User: A leucine on a helix, beside a loop threonine, marks the site where a 65-residue helical minibinder meets its target, a HAD family hydrolase.

The target sequence is: MAILISFDIDGTLEVGDPPGVLTLDMMRSAQDKGCWIGSCSDRTLSGQRDLWEHHDIRVDFVAAKPMLREIMSRFKADGYYHIGDREDLDKRYALDAGFEFLWPHEAILMPWFLSDDNPERP

The starting binder is: SIEKMLSELESVYKQLQSEDLKIFYEFARSSAKQGKLEKMKHMMKFIQDNIADGKALVAAIKAAQ

Here is the predicted structure of the unmutated complex.
């Protein structure tokens, strides 16, 4: 029951330029729940790696957006998601690779991003 | 043109010793052979940006010494 989540950075994550709606705590929450997480971005490999090191996030992969199918071949998961803000890039590459595509405003509602810090209320 | 971009990729490839960039080069070359011009252009820019980033890092390290 493993899920793999590929993140665009710019326009998608709070640390992107422009910033998006997904937070780094959401990435940490997904990883804590056993998801494979990583980035597929137009930023350089070192740019992506430096970002994750700066924010103390150990991602499972970094790559370019056209390489989503290669990511799929590296990881055995029951679901593969790419989250991004560009229809002509993120959505197109995701669907071409066989990934589910989510807009950032859709992705924030996924259960693996929800915090368990607020236990259920009566 | 695809042939011009493939020639540029080949020239850039000779400057590379990174396994990551070799993988990216093969994706770009395969995309060009399949006629997927947009994907090839995207990968070419990505490769070029990574090479530029590496050169800038080396220059900064040398300047700091």
């Amino acid at each position: 029951m493993a899920i793999l989540i590929s993140f665009d950075i710019d326009g998608t994550l709070e640390v992107g330029d422009p910033p998006g709606v997904l937070t780094l705590d959401m990435m940490r929450s997904a990883q804590d729940k056993g998801c494979w997480i990583g980035s597929c971005s137009d930023r350089t490999l070192s740019g992506q790696r430096d970002l994750w090191e700066h924010h103390d996030i150990r991602v499972d992969f970094v790559a370019a957006k056209p390489m989503l199918r290669e990511i799929m071949s590296r990881f055995k998961a029951d679901g593969y998601y790419h989250i991004g803000d560009r229809e002509d890039l993120d959505k197109r590459y995701a669907l071409d690779a066989g990934f589910e595509f989510l807009w950032p405003h859709e992705a924030i509602l996924m259960p693996w991003f929800l915090s368990d810090d607020n236990p259920e209320r009566p | 043109s695809i042939e011009k971009m493939l020639s540029e990729l080949e020239s850039v490839y000779k400057q590379l010793q990174s396994e990551d960039l070799k993988i990216f080069y093969e994706f770009a070359r395969s995309s060009a052979k399949q006629g997927k011009l947009e994907k090839m252009k995207h990968m070419m820019k990505f490769i070029q940006d990574n090479i530029a980033d590496g050169k800038a890092l080396v220059a900064a390290i040398k300047a700091a010494q």

How should I read the comparisons between mutants?

Model: The structures and binding effects, however plausible, are computed rather than measured. Each mutant of the binder is compared with the template, meaning the best design so far.

User: Leu57, in the binder's third helix, has no steady target contact. Is the binder improved by Leu57 to Arg?

Model: It appears so, with a large predicted gain. Arg57 rests against target Ser46 and forms a salt bridge with target Asp50, probably because its long, positive side chain reaches a partner that leucine cannot use. Elsewhere, binder Phe46 meets target Asp42, while binder Glu38 loses its salt bridge to target Arg92. Arg57 enters the template.

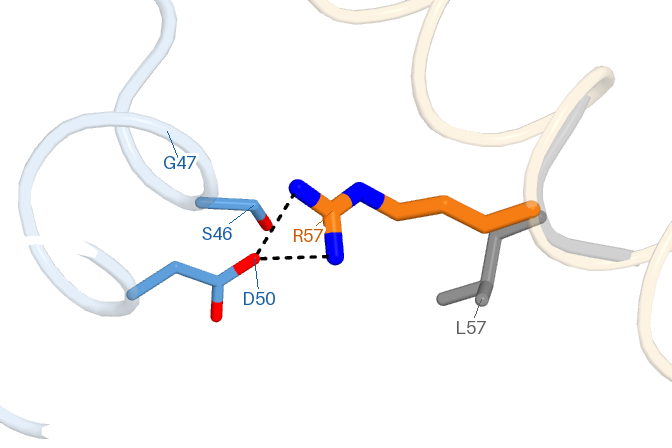
Leu57 to Arg, with the old side chain gray, the new one orange, and target Ser46, Gly47 and Asp50 blue. Only one of the repeated predictions is pictured each time, with dashes for its possible hydrogen bonds; some don't hold up in repeat predictions, and the text doesn't count them.

User: Phe24, in the binder's second helix, lies against target Leu45 and Met67. Would the Phe24 to Leu mutant be expected to bind less well than the template?

Model: No, better binding is predicted. Leu24 touches the same two residues, binder Phe46 adds target Thr44, and the Glu38 salt bridge returns. A smaller hydrophobic side chain may let the helices settle more comfortably. This edit is carried forward.

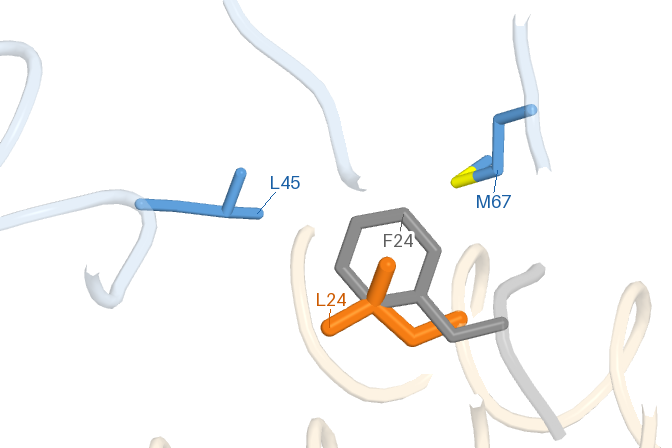
Phe24 to Leu beside target Leu45 and Met67.

User: Tyr13, in the binder's first helix, makes no lasting contact with the target. Is Tyr13 to Ala a gain, a loss or a wash?

Model: A predicted wash. Ala13 also stays off the target, so the ring seems dispensable. The template keeps Tyr13.

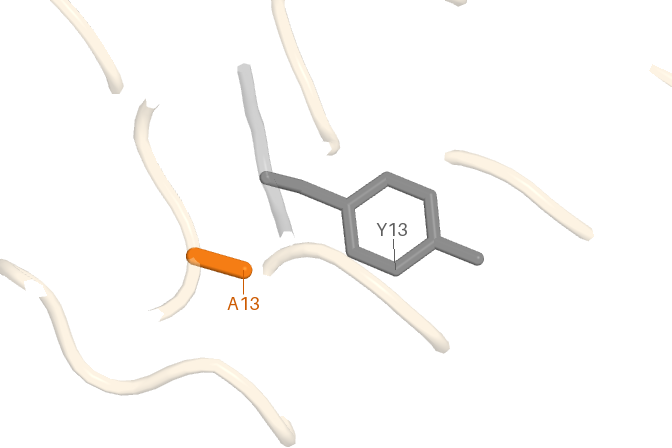
Tyr13 to Ala, with no target residue near enough to draw.

User: Binder Asp49, in the third helix, only grazes target Thr44. Would predicted binding be better or worse after Asp49 to Thr?

Model: Neither, it is expected to be similar. Threonine's contact is just as faint, suggesting that the charge here matters little. The template stands.

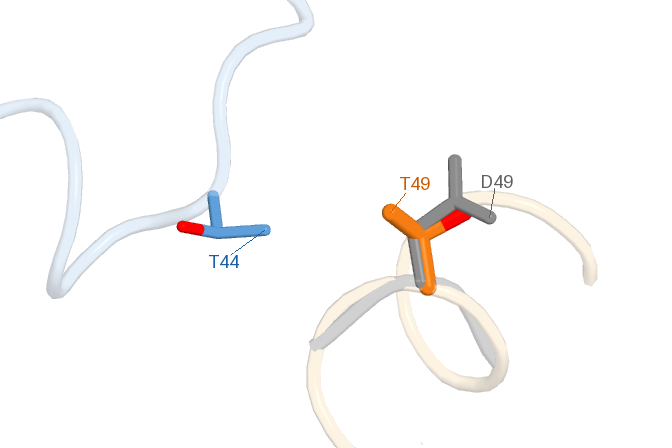
Asp49 to Thr near target Thr44.

User: Next door, binder Asn50 sits against target Thr44 and hydrogen-bonds to the backbone of target Leu45. Sort Asn50 to Phe by its predicted effect: stronger binder, weaker binder or no change.

Model: A much weaker binder, by prediction. Phe50 touches Leu45 but loses both the hydrogen bond and the Thr44 contact. Its nonpolar ring probably cannot make up for an amide fitted against the target's backbone. Asn50 stays.

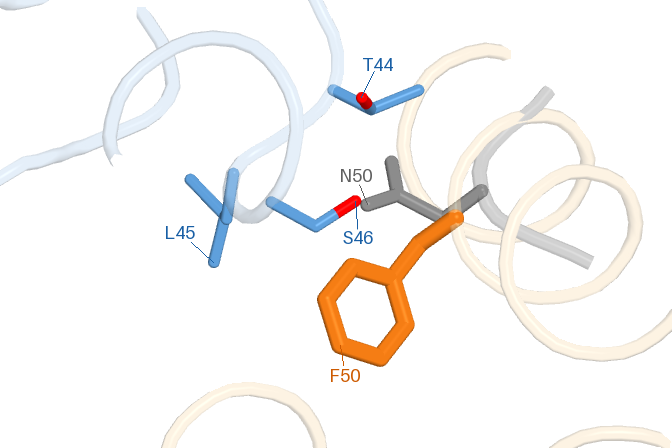
Asn50 to Phe with target Thr44, Leu45 and Ser46.

User: Binder Phe27, in the second helix, covers target Pro66, Met67 and Glu70. Characterise the outcome of Phe27 to Met.

Model: Essentially unchanged binding is predicted. Met27 keeps only Pro66, binder Asp20 and Leu24 leave target Leu45, and the Glu38 salt bridge goes. New contacts may compensate: Asp20 reaches target Met67 and pairs with target Arg74, while binder His42 meets target Leu89. The edit is not kept.

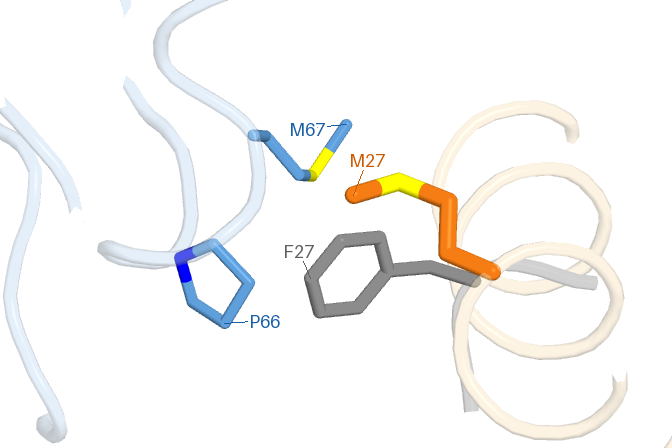
Phe27 to Met near target Pro66 and Met67, with the old binder laid onto the new pose.

User: Glu38, in a binder loop, has that salt bridge with target Arg92. Is the binder improved by Glu38 to Lys?

Model: It appears not; predicted binding hardly moves. Lys38 puts a positive charge near Arg92, yet the reversal is tolerated. Since the bridge comes and goes among mutants, it probably contributes little. Glu38 remains.

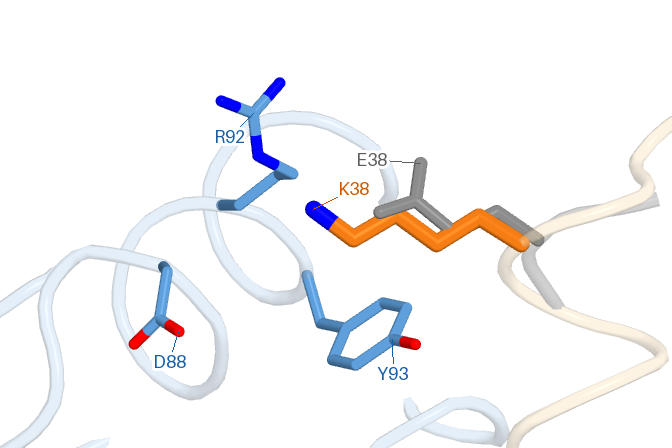
Glu38 to Lys near target Asp88, Arg92 and Tyr93.

User: Binder Asp20, in the second helix, touches target Leu45 and forms a salt bridge with target Arg49. Is the Asp20 to Glu mutant predicted to bind less well than the template?

Model: No, comparable binding is expected. Glu20 preserves both interactions, so there seems to be room for a longer acid but no reward for it. The template is unchanged.

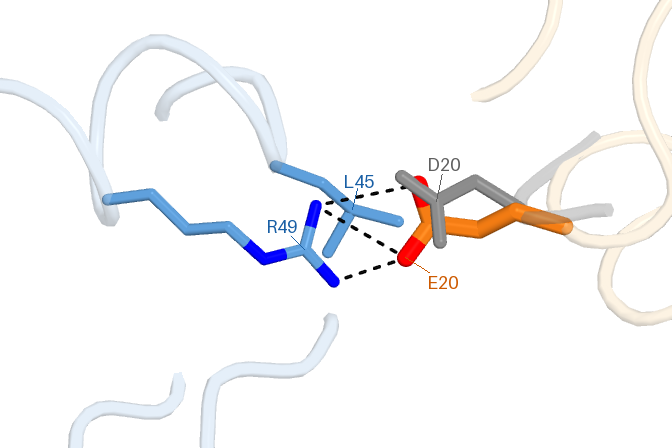
Asp20 to Glu with target Leu45 and Arg49.

User: In the binder's third helix, Met43 nestles against target Ala64, Pro66 and Met67, while Met44, like Tyr13, has no steady target partner. Taking Tyr13 to Ala, Met43 to Phe and Met44 to Ile together: gain, loss or wash?

Model: A wash, as modelled. Phe43 touches Pro66 and Met67 but not Ala64, and Ala13 and Ile44 stay off the target. Binder His42 gains target Leu89, while binder Leu24, Phe27 and Lys39 lose target Met67, Pro66 and Tyr93, respectively. The packing seems rearranged without net benefit, and this mutant is set aside.

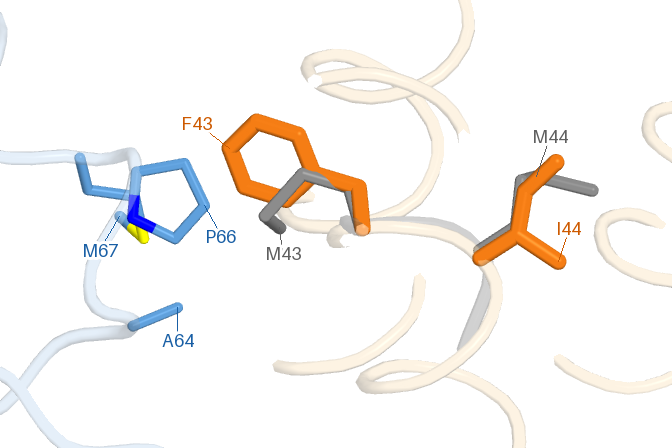
Met43 to Phe and Met44 to Ile, with target Ala64, Pro66 and Met67.

User: Binder Asn50 still holds target Thr44 and the Leu45 backbone. Would modelled binding be better or worse after Asn50 to Ser?

Model: Far worse, the prediction says. Ser50 keeps the backbone hydrogen bond but no longer lies against Thr44, and binder Asp20 slips off target Leu45. The hydrogen bond alone is apparently insufficient, and asparagine's reach and shape probably matter too. Asn50 is retained.

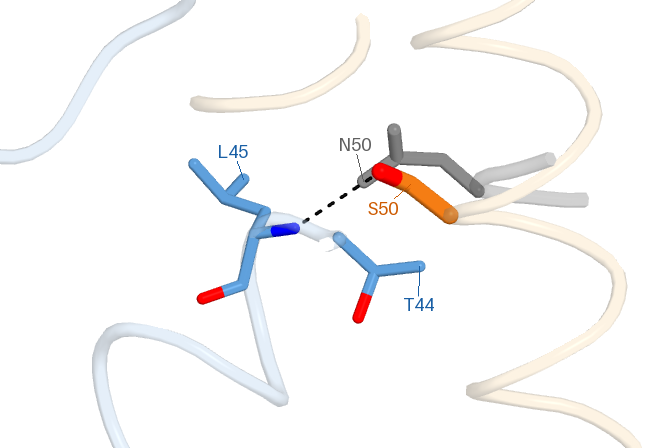
Asn50 to Ser beside target Thr44 and Leu45.

User: Binder His42, in the third helix, hydrogen-bonds to target Asp42 and Tyr93 and leans on Pro66 and Tyr93. Binder Glu38 pairs with target Arg92, and binder Met43 contacts target Ala64, Pro66 and Met67. Sort the combination of Glu38 to Lys, His42 to Asn and Met43 to Leu: stronger, weaker or no change?

Model: Predicted to be much weaker. No reliable bound arrangement emerges, so contacts cannot explain the loss. Lys38 is tolerated alone, which casts suspicion on the other edits or on the combination, without singling one out. None is adopted.

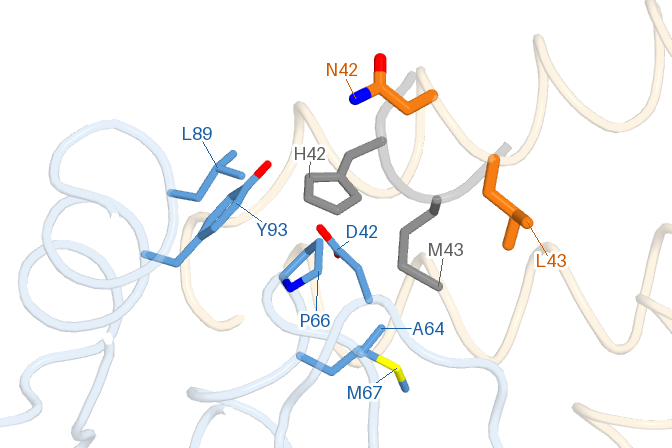
His42 to Asn and Met43 to Leu, with the mutant laid onto the earlier design's pose near target Asp42, Ala64, Pro66, Met67, Leu89 and Tyr93.

User: Binder Tyr13 and Lys41 have no steady target contact, while Met43 lies on target Ala64, Pro66 and Met67. Characterise the outcome of combining Tyr13 to Ala, Lys41 to Pro and Met43 to Phe.

Model: Greatly improved binding is predicted, and all three edits enter the template. Phe43 sits on Ala64 and Pro66, while Ala13 and Pro41 remain off the target. Binder Asp20 gains target Val62, and binder Met40 gains target Pro66. The Glu38 salt bridge disappears, and binder Lys39 and His42 lose their packing against target Tyr93 and Pro66, respectively.

Pro41 lies at the start of the third helix, where proline is often comfortable, and may reposition the preceding loop. However, the earlier mutant with Ala13 and Phe43 also carries Ile44, so the comparison does not isolate proline's contribution.

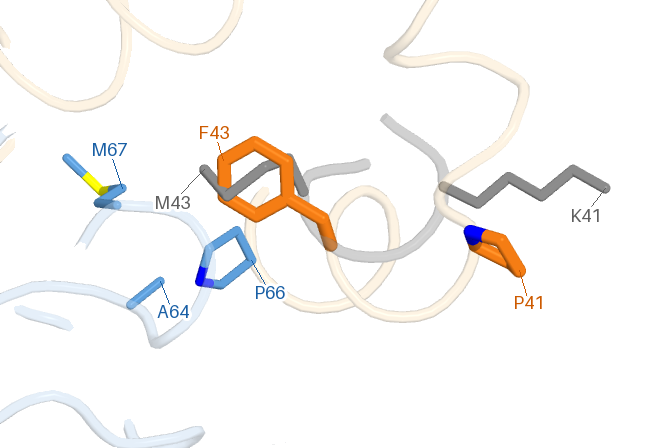
Met43 to Phe and Lys41 to Pro, with target Ala64, Pro66 and Met67.

User: In this template, binder Asn50 again meets target Thr44 and the Leu45 backbone. Is the binder improved by Asn50 to Tyr?

Model: It appears not; predicted binding worsens sharply. The mutant cannot be placed on the target with confidence. Together with phenylalanine and serine, this suggests a spot needing both the proper size and a hydrogen-bonding group. Asn50 stays.

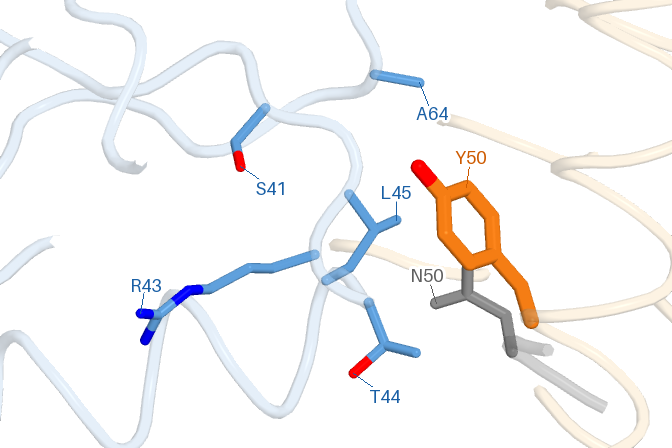
Asn50 to Tyr among target Ser41, Arg43, Thr44, Leu45 and Ala64.

User: Binder Phe27 still spans target Pro66, Met67 and Glu70. Would the Phe27 to Tyr mutant be expected to bind less well than the template?

Model: No, similar binding is predicted. Tyr27 keeps Met67 and Glu70 and hydrogen-bonds to the Pro66 backbone, while binder Phe43 picks up target Met67. The new bond may only repay the cost of taking the hydroxyl out of water. The template keeps Phe27.

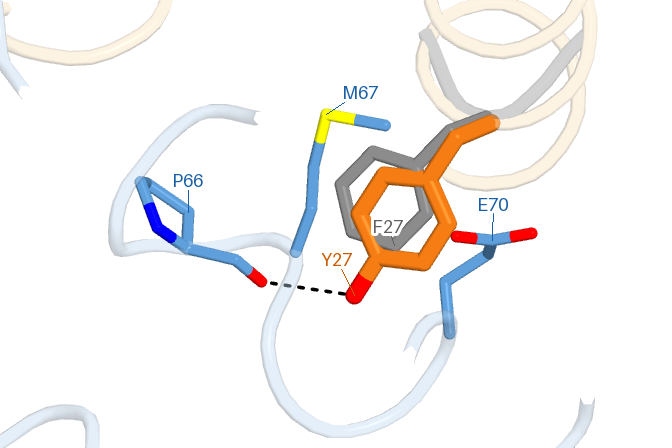
Phe27 to Tyr against target Pro66, Met67 and Glu70.

User: Binder His42 now merely brushes target Leu89. A quick check on His42 to Ile: gain, loss or wash?

Model: A computed wash. Ile42 makes fuller contact with Leu89, apparently too minor a gain to matter. Histidine seems unnecessary in this template, though it is left in place.

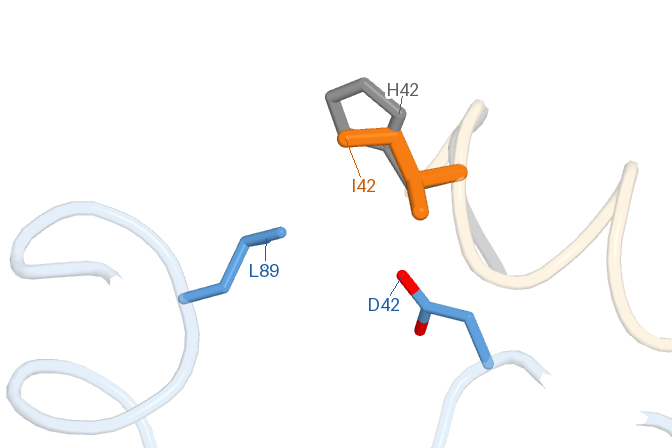
His42 to Ile near target Asp42 and Leu89.

User: Binder Phe46, in the third helix, rests on target Asp42, Leu45 and Ala64. Would predicted binding be better or worse after Phe46 to Tyr?

Model: Neither, it is expected to be similar. Tyr46 keeps those partners, adds target Arg43 and Thr44, and hydrogen-bonds to the Arg43 backbone. Binder Phe43 loses target Ala64, however, which may offset the additions. The edit is not carried forward.

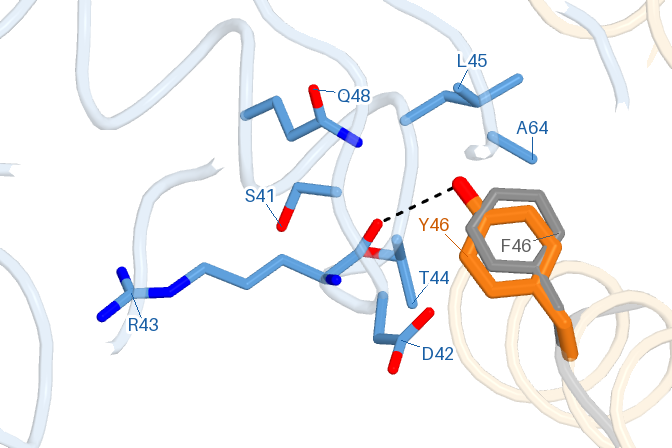
Phe46 to Tyr among target residues including Asp42, Arg43, Thr44, Leu45 and Ala64.

User: Binder Ile23, in the second helix, skims target Met67, Glu70 and Arg74. As modelled, does Ile23 to Thr belong under stronger binder, weaker binder or no change?

Model: No appreciable change is expected. Thr23 faintly touches Met67 and Glu70, and the position is probably too peripheral for the added polarity to count. Ile23 remains.

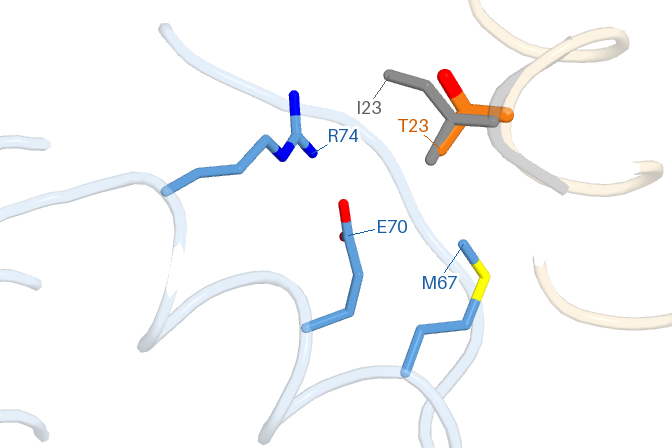
Ile23 to Thr near target Met67, Glu70 and Arg74.

User: Which design comes out best overall?

Model: The one carrying Tyr13 to Ala, Phe24 to Leu, Lys41 to Pro, Met43 to Phe and Leu57 to Arg. It is predicted to bind far better than the start, with a confidently modelled interface.

Its sequence is: SIEKMLSELESVAKQLQSEDLKILYEFARSSAKQGKLEKMPHFMKFIQDNIADGKARVAAIKAAQ

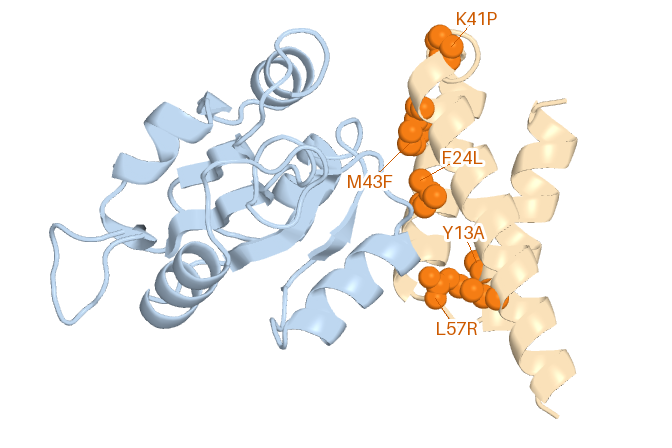
The whole final complex, with the target pale blue, the binder pale orange, and side chains that differ from the start as orange spheres.

User: What does this target want from a binder?

Model: The predictions favor two polar anchors on the binder's third helix: asparagine at 50, fitted to target Thr44 and the Leu45 backbone, and arginine at 57, reaching target Asp50.

Beside these, they favor a hydrophobic face over target Leu45, Ala64, Pro66 and Met67, supplied by binder Leu24, Phe27, Met40, Phe43 and Phe46. Leucine is preferred to phenylalanine at 24, while Phe43 shows a benefit only as a set with Pro41 and Ala13. Binder position 27 accepts methionine or tyrosine, 46 accepts tyrosine, and either acid at 20 pairs with target Arg49. Binder Asp53 also touches target Thr44 but is untested.

The single edits at binder positions 13, 23, 38, 42 and 49 make little predicted difference, and extra hydrogen bonds bring no automatic gain. The predictions argue against combining Lys38, Asn42 and Leu43 in the binder, and most consistently against replacing Asn50 with a bulky ring or the shorter serine.